Fitting a minibinder to a thioredoxin family protein

The site on this thioredoxin family protein from Cytophagaceae posed a problem of mixed chemistry. Aromatic and aliphatic side chains lay among charged residues and loops rich in glycine and proline, so a binder had to cover nonpolar surface without stranding polar groups away from water. Every structure and outcome described here was computed, and none was measured.

Target sequence: MKKLLSILFLALLTLPAFAEGDGVNFFEGSFRQALAKAKKEKKMVMLDAYTSWCGPCKVLKNKVFPNKELGAYINEHFVSIGVDMEAGEGPALANMYPVEGYPTILFLDASGKIKKKVLGLPQGGAKELLGVAKNIK

Starting minibinder, 65 residues: MIILEILDYLEKRIQEEIRRYYRENPIPVKIEGEEYYQFDYDSPEGRILFRMLRIVYKLKEIVKA

Modelled complex:
């Protein structure tokens, strides 16, 4: 019995490592719920404004957001939400947060006020986006 | 309502033009040594299309109010 408990304990210790490797975690819910969560947790909001047909938007998701250092910082300080600007609540948000192209990353406070806007792919990749996020406030 | 149907049509047409414009006007970008393509966000044509789309969204909100 003690050997079985030791194996279970070791297995549980490895689970946290897999969570650190995930990059930016995206909240699954409405924008209003993301703001409410950010307010409760004393965080900001990072909004990824994209469309389903946008190739550069997929590059952002596949090559930038998976970065571990970016994810560690963003997940600690931001509630992240992706919004298809052509579907669901996207059109209403597009009126509230006008964008000049896709992707656009909006850094908002918990009240929904824009603190920073990043249009297009950050040419410095995740390192550039991390620097932008750290310089807000 | 006929006005909302017209606005829905314009929205779809503008979105199609934005998609077409982006597909036909790629510019290169390098991220971590790999080359990708993104859109030309500084072009007047792209900016006008996004302004037209924003106007349609605003009109739809006014009509629904």
């Amino acid at each position: 019995m003690k050997k079985l408990l030791s194996i279970l304990f070791l297995a549980l210790l490895t689970l946290p490592a897999f969570a650190e490797g995930d990059g930016v975690n995206f909240f699954e819910g409405s924008f209003r719920q993301a703001l409410a969560k950010a307010k409760k947790e004393k965080k900001m909001v990072m909004l990824d404004a994209y469309t389903s047909w946008c190739g550069p938007c997929k590059v952002l998701k596949n090559k930038v957001f998976p970065n571990k250092e970016l994810g560690a910082y963003i997940n600690e300080h931001f509630v992240s939400i992706g919004v298809d600007m052509e579907a669901g609540e996207g059109p209403a948000l597009a009126n509230m947060y006008p964008v000049e192209g896709y992707p656009t990353i909006l850094f908002l406070d918990a009240s929904g006020k824009i603190k920073k806007k990043v249009l297009g792919l950050p040419q410095g990749g995740a390192k550039e986006l991390l620097g932008v996020a750290k310089n807000i406030k | 309502m006929i006005i909302l149907e017209i606005l829905d049509y314009l929205e779809k047409r503008i979105q199609e033009e934005i998609r077409r414009y982006y597909r036909e006007n790629p510019i290169p970008v390098k991220i971590e040594g790999e080359e990708y393509y993104q859109f030309d966000y500084d072009s007047p044509e792209g900016r006008i299309l996004f302004r037209m789309l924003r106007i349609v969204y605003k009109l739809k909100e006014i009509v629904k109010a």

In the starting model, the binder's first helix lay against target W53 and E86. Its strands reached target P56, V59, K63, L121 and Q123, its loop residue Y41 met target G101, Y102, L119 and G120, and its second helix ran along target P91, A94 and P98 to Y102. Each variant was made from the best design so far, the incumbent, and compared with it. Mutated positions always belong to the binder.

1. The mutations I to F at position 31 and Q to A at position 38 were predicted to be very damaging. In the first strand, F31 packed on target V59, K63, V64, L121, Q123 and G125, where isoleucine had only grazed the surface. In the second, A38 kept target P56 but lost glutamine's packing and backbone hydrogen bond with target L121. Binder V29, Y36 and F39 also lost contacts. The starting design stayed, with the blame unassigned.

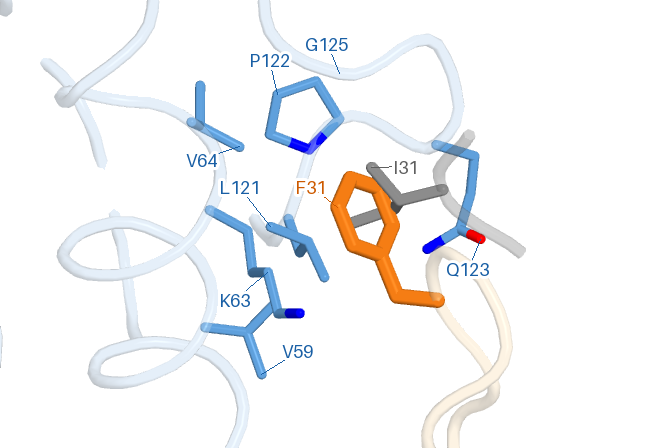
Position 31, I to F, near target V59, K63, V64 and L121, with the old side chain gray, the new one orange and target residues blue. Throughout, dashed lines are the polar contacts of just the one model drawn; some don't hold up in repeat predictions, and the text doesn't count them.

2. Changing F to W at position 50, in the second helix, ranked lower. Tryptophan covered the same target stretch, V99 to Y102, and added a hydrogen bond to the E100 backbone, but binder Y57 lost target P91. The larger ring may have nudged the helix out of place.

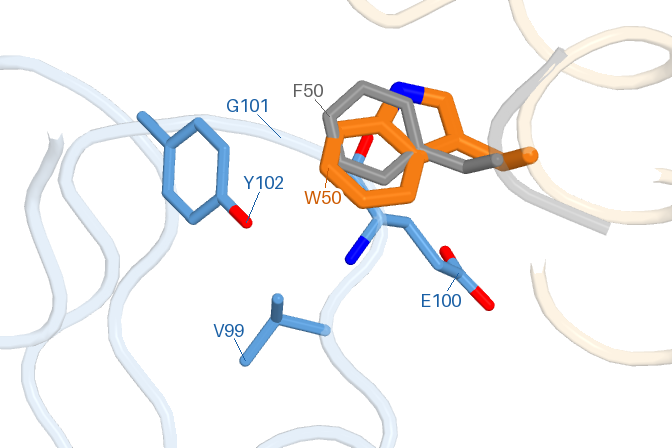
Position 50, F to W, beside target V99 to Y102.

3. On its own, I to F at position 31 was predicted to be advantageous. The ring packed on target V59, K63, V64, L121 and G125, plausibly filling a largely nonpolar patch that isoleucine could hardly reach. Binder Q38 retained its hydrogen bond to target L121. This variant became the incumbent, and implicated A38 in the first variant's decline.

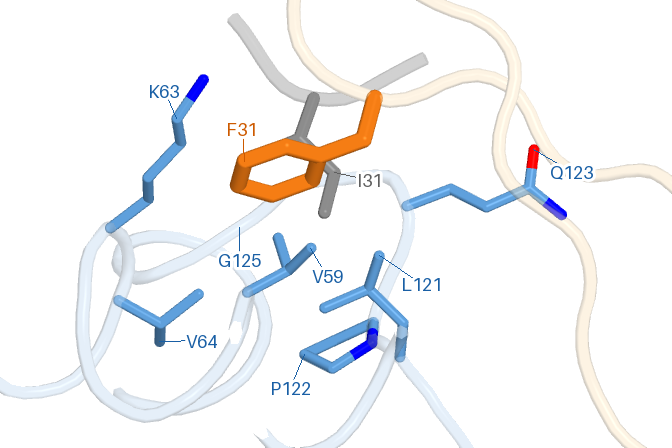
Position 31, I to F, among target V59, K63, V64, L121 and G125.

4. Together, Q to A at position 38, F to P at position 39, G to H at position 46 and R to N at position 54 scored above the incumbent. A38 again lost the bond to target L121, and P39 gave up target W53, G101 and Y102. H46 brushed target E100 and G101, while N54 kept target P98 and a hydrogen bond to the V99 backbone but lost arginine's salt bridge with E100. Meanwhile binder Y22 and Y41 gained packing on target Y102, and Y22 bonded to its backbone, perhaps using room vacated by F39. All four mutations were carried forward, so the cost of A38 apparently depended on its surroundings.

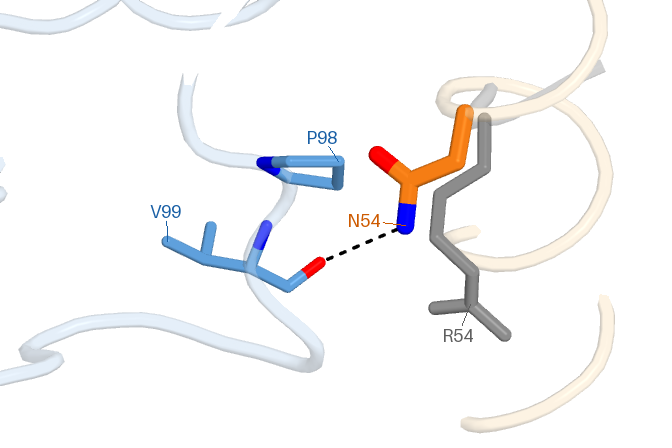
Position 54, R to N, near target P98 and V99, with the old binder laid onto the new pose.

5. Replacing Y with L at position 22 and Y with S at position 57 was expected to hurt severely. No reliable complex emerged. In the first helix, Y22 had packed on target W53 and Y102 and bonded to the Y102 backbone; leucine offered neither ring nor hydroxyl. Y57 had covered target A94 and N95. Either loss could have been responsible.

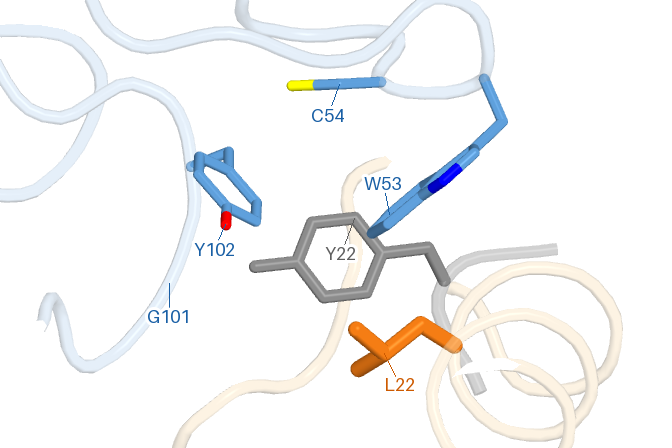
Position 22, Y to L, near target W53, C54, G101 and Y102.

6. The pair R to F at position 19 and Y to I at position 22 ranked far lower. The binder's placement became uncertain. Both original residues had rested on target W53. A second collapse involving an aliphatic residue at position 22 pointed toward the tyrosine's importance, though neither variant isolated it.

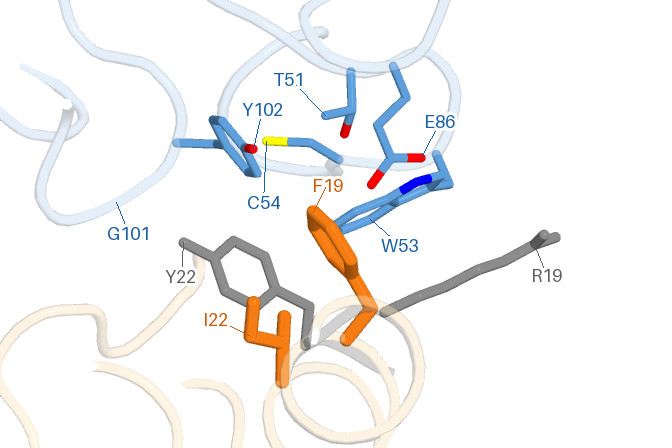
Position 22, Y to I, and position 19, R to F, near target W53, E86 and Y102, with the variant laid onto the earlier design's pose.

7. The mutation F to M at position 50 was predicted to be tolerated, with no clear gain. Methionine packed along target V99 to Y102 as phenylalanine had, suggesting that a flexible nonpolar chain could replace the ring. Binder Y57 and E61 picked up target P91 and N95 respectively, but the incumbent stayed.

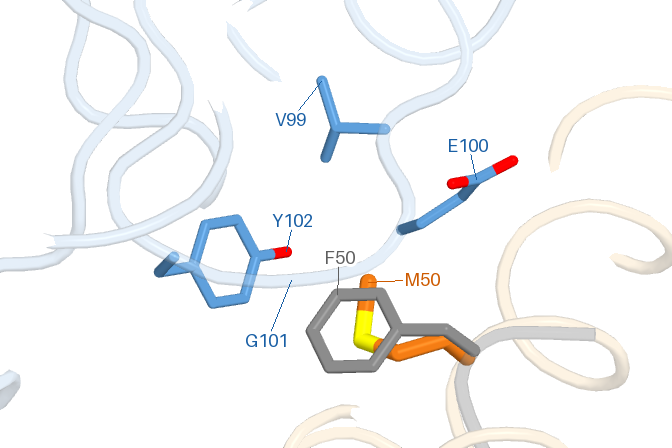
Position 50, F to M, against target V99 to Y102.

8. With Y to T at position 57, the variant scored level with the incumbent. Threonine still touched target A94 and N95, so this part of the second helix seemed not to need a large ring. A new backbone hydrogen bond between binder E32 and target Q123 brought no net benefit, and Y57 was retained.

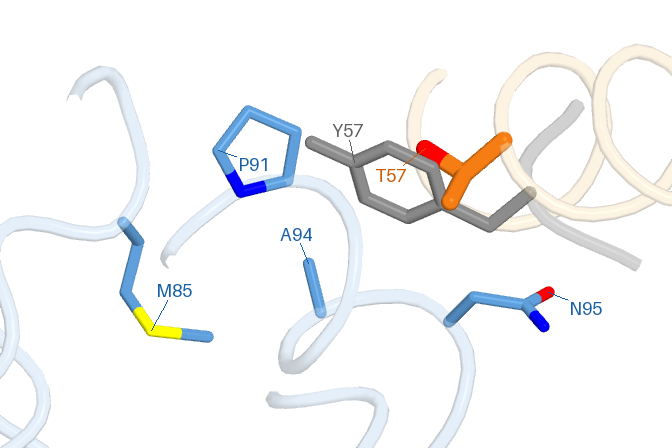
Position 57, Y to T, near target M85, P91, A94 and N95.

9. Combining Y to V at position 36 with E to A at position 61 was predicted to boost binding. In the second strand, V36 gave up target V59 and only skimmed L121. In the second helix, A61 settled on target N95, which glutamate had scarcely reached. Binder E32 bonded backbone to backbone with target Q123, and Y57 gained target P91. Smaller side chains may have allowed closer seating, although neither could be credited separately. This became the incumbent.

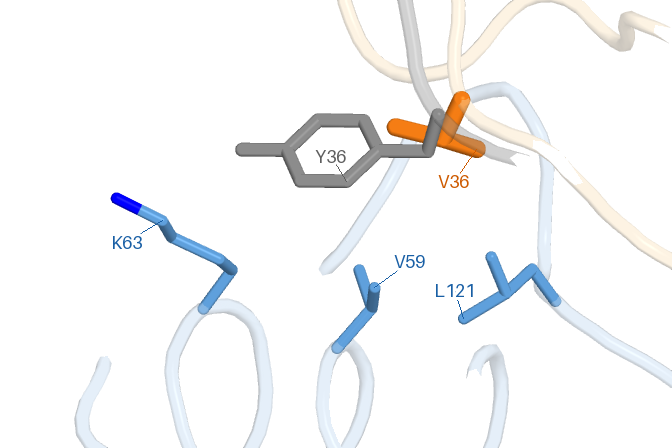
Position 36, Y to V, near target V59, K63 and L121.

10. Exchanging Q for N at position 15 left the ranking essentially unchanged. Both amides lay against target E86, so this first-helix contact appeared indifferent to the loss of one methylene. Q15 stayed.

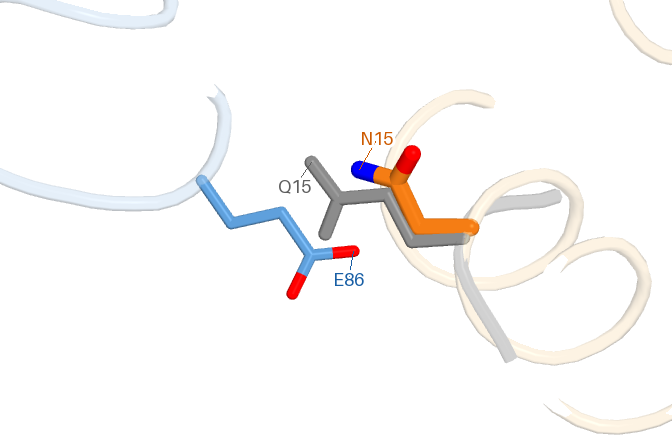
Position 15, Q to N, beside target E86.

11. The mutations F to A at position 31 and E to D at position 32 were predicted to diminish binding. A31 left the patch around target V59, V64 and L121, barely reaching P122 and Q123. D32 preserved the backbone hydrogen bond with target Q123 and the packing on G125. The missing ring was therefore the likelier cause, and a new contact between binder V36 and target V59 did not compensate.

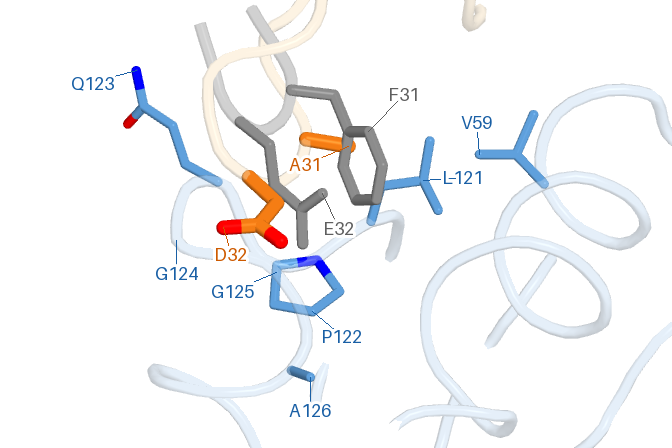
Position 31, F to A, and position 32, E to D, near target V59 and L121 to A126.

12. Introducing H to K at position 46 and F to R at position 50 scored far below the incumbent. The model gave no dependable pose. In the incumbent, H46 bonded to the backbone of target E100, and F50 covered V99 to Y102. Positive charges might seem suited to E100, but arginine would have placed a charge where nonpolar packing had been, a possible reason for the drop.

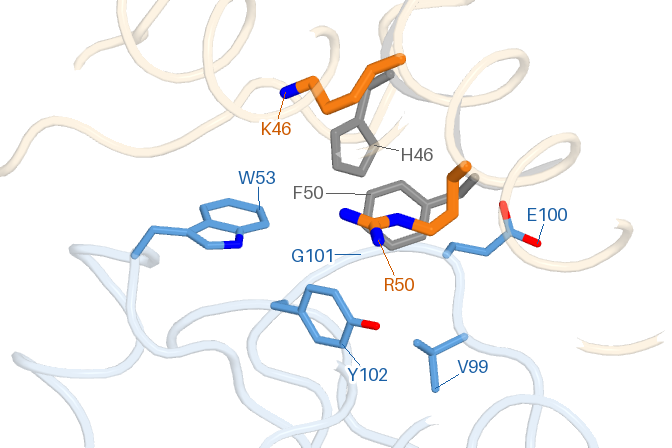
Position 50, F to R, and position 46, H to K, near target W53 and V99 to Y102.

13. Taken together, R to Y at position 19 and Y to V at position 57 were expected neither to help nor to hurt. Y19 packed on target W53 as arginine had, and V57 kept target A94 and N95 while losing P91. Binder Y41 also lost target G101. Both positions appeared permissive, and neither mutation was adopted.

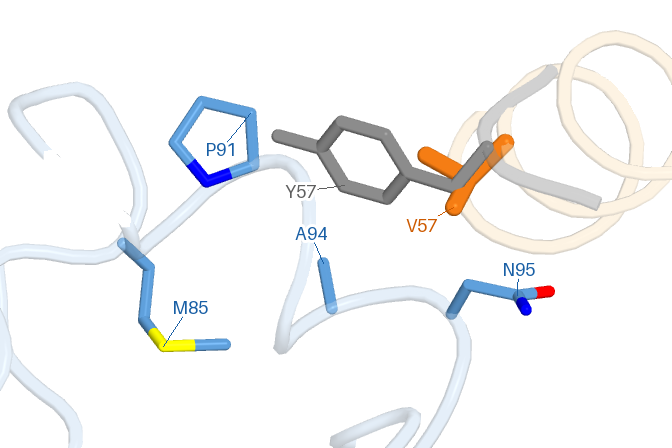
Position 57, Y to V, near target M85, P91, A94 and N95.

14. The set Q to K at position 15, E to L at position 32, N to Y at position 54 and Y to S at position 57 ranked lower. K15 hardly met target E86 despite their opposite charges. L32 kept the backbone bond with target Q123 and added G124. Y54 lost the hydrogen bond to target V99, while S57 traded its packing for a hydrogen bond to target N95, which binder A61 no longer touched. No single cause stood out, but the surviving pose with S57 cast further suspicion on L22 in variant 5.

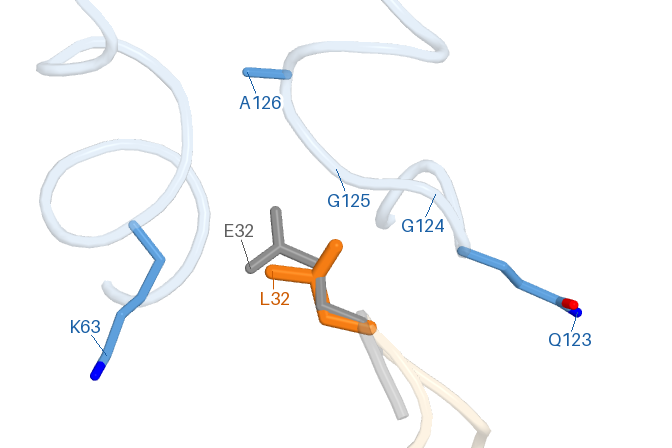
Position 32, E to L, near target K63 and Q123 to A126.

15. Mutating E to I at position 11, Q to L at position 15, Y to W at position 22 and F to V at position 50 was predicted to diminish binding sharply. No trustworthy arrangement was found. E11 had barely reached target P91, and Q15 had touched target E86. The changes at 22 and 50 seemed likelier culprits, since tryptophan could not reproduce the tyrosine hydroxyl and valine was probably too short to span target V99 to Y102.

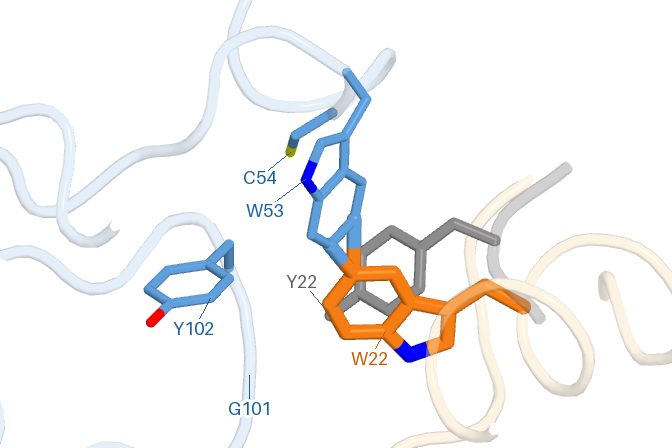
Position 22, Y to W, near target W53, C54, G101 and Y102.

16. The single mutation F to Y at position 50 was predicted to be highly damaging. Tyrosine packed on the same target residues, V99 to Y102, so the contacts did not explain the result. One possibility was that its hydroxyl lost water without finding a partner, consistent with nonpolar methionine being accepted and the bulkier tryptophan faring worse than phenylalanine.

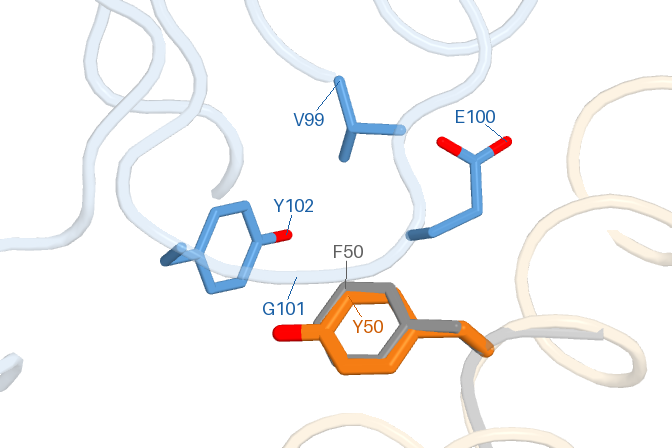
Position 50, F to Y, against target V99 to Y102.

17. With F to T at position 31, P to N at position 39, Y to A at position 41 and K to Y at position 58, the design ranked far below the incumbent. It could not be placed with confidence. P39 had rested on target P56, and K58 had only grazed target N95. The variant also removed the F31 ring from the patch around target V64, and the Y41 ring from target G101, Y102, L119 and G120, along with its bond to the Y102 backbone. Losing both rings plausibly explained the decline.

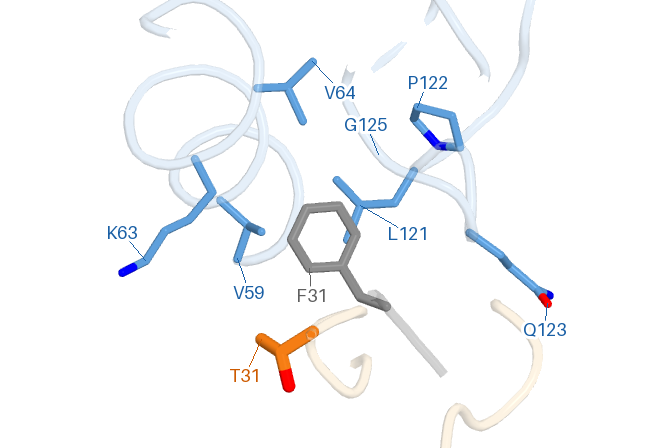
Position 31, F to T, near target V59, K63, V64 and L121, with the variant laid onto the earlier design's pose.

18. The combination of E to Q at position 11, A to N at position 38, Y to N at position 41 and F to Y at position 50 was expected to hurt greatly. Its binding mode was unresolved. Position 11 had been peripheral, but polar asparagines replaced both A38, which had packed on target P56, and the broadly packed Y41. Because Y50 had scored far lower alone, the other mutations could not be judged.

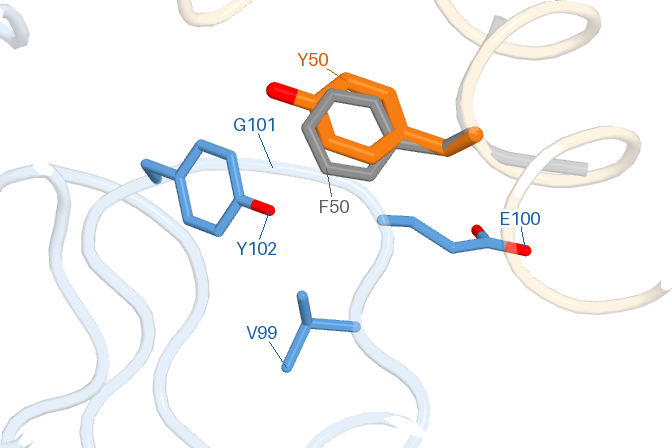
Position 50, F to Y, near target V99 to Y102.

The best design was variant 9, which carried F31, V36, A38, P39, H46, N54 and A61. It ranked far above the start, and its interface was predicted with confidence.

Final sequence: MIILEILDYLEKRIQEEIRRYYRENPIPVKFEGEEVYAPDYDSPEHRILFRMLNIVYKLKAIVKA

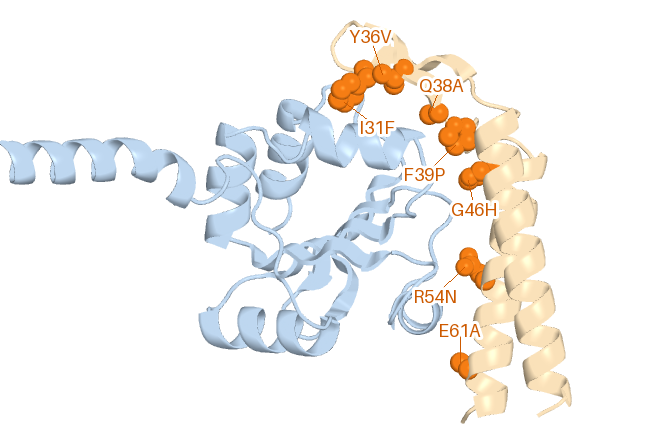
The whole final complex, with the target pale blue, the binder pale orange and side chains differing from the start shown as orange spheres.

Against this target, the predictions favored a large nonpolar ring at binder position 31, facing target V59, K63, V64 and L121. At position 50 they favored phenylalanine or methionine along target V99 to Y102. They also supported keeping binder Y22 and Y41, which combined ring packing with hydrogen bonds to the backbone of target Y102, although these tyrosines were only ever changed alongside other residues.

Around that core, the preferred design had compact residues at positions 36, 38, 39 and 61, and hydrogen bonds from binder H46, N54 and E32 to the backbones of target E100, V99 and Q123. The mutations among these were favored as groups. Positions 15, 19 and 57 accepted alternatives with little predicted effect. The changes to avoid were tyrosine, tryptophan and probably a charge at position 50, shrinking F31, and replacing either core tyrosine. Added hydrogen bonds or matching charges did not by themselves secure stronger predicted binding.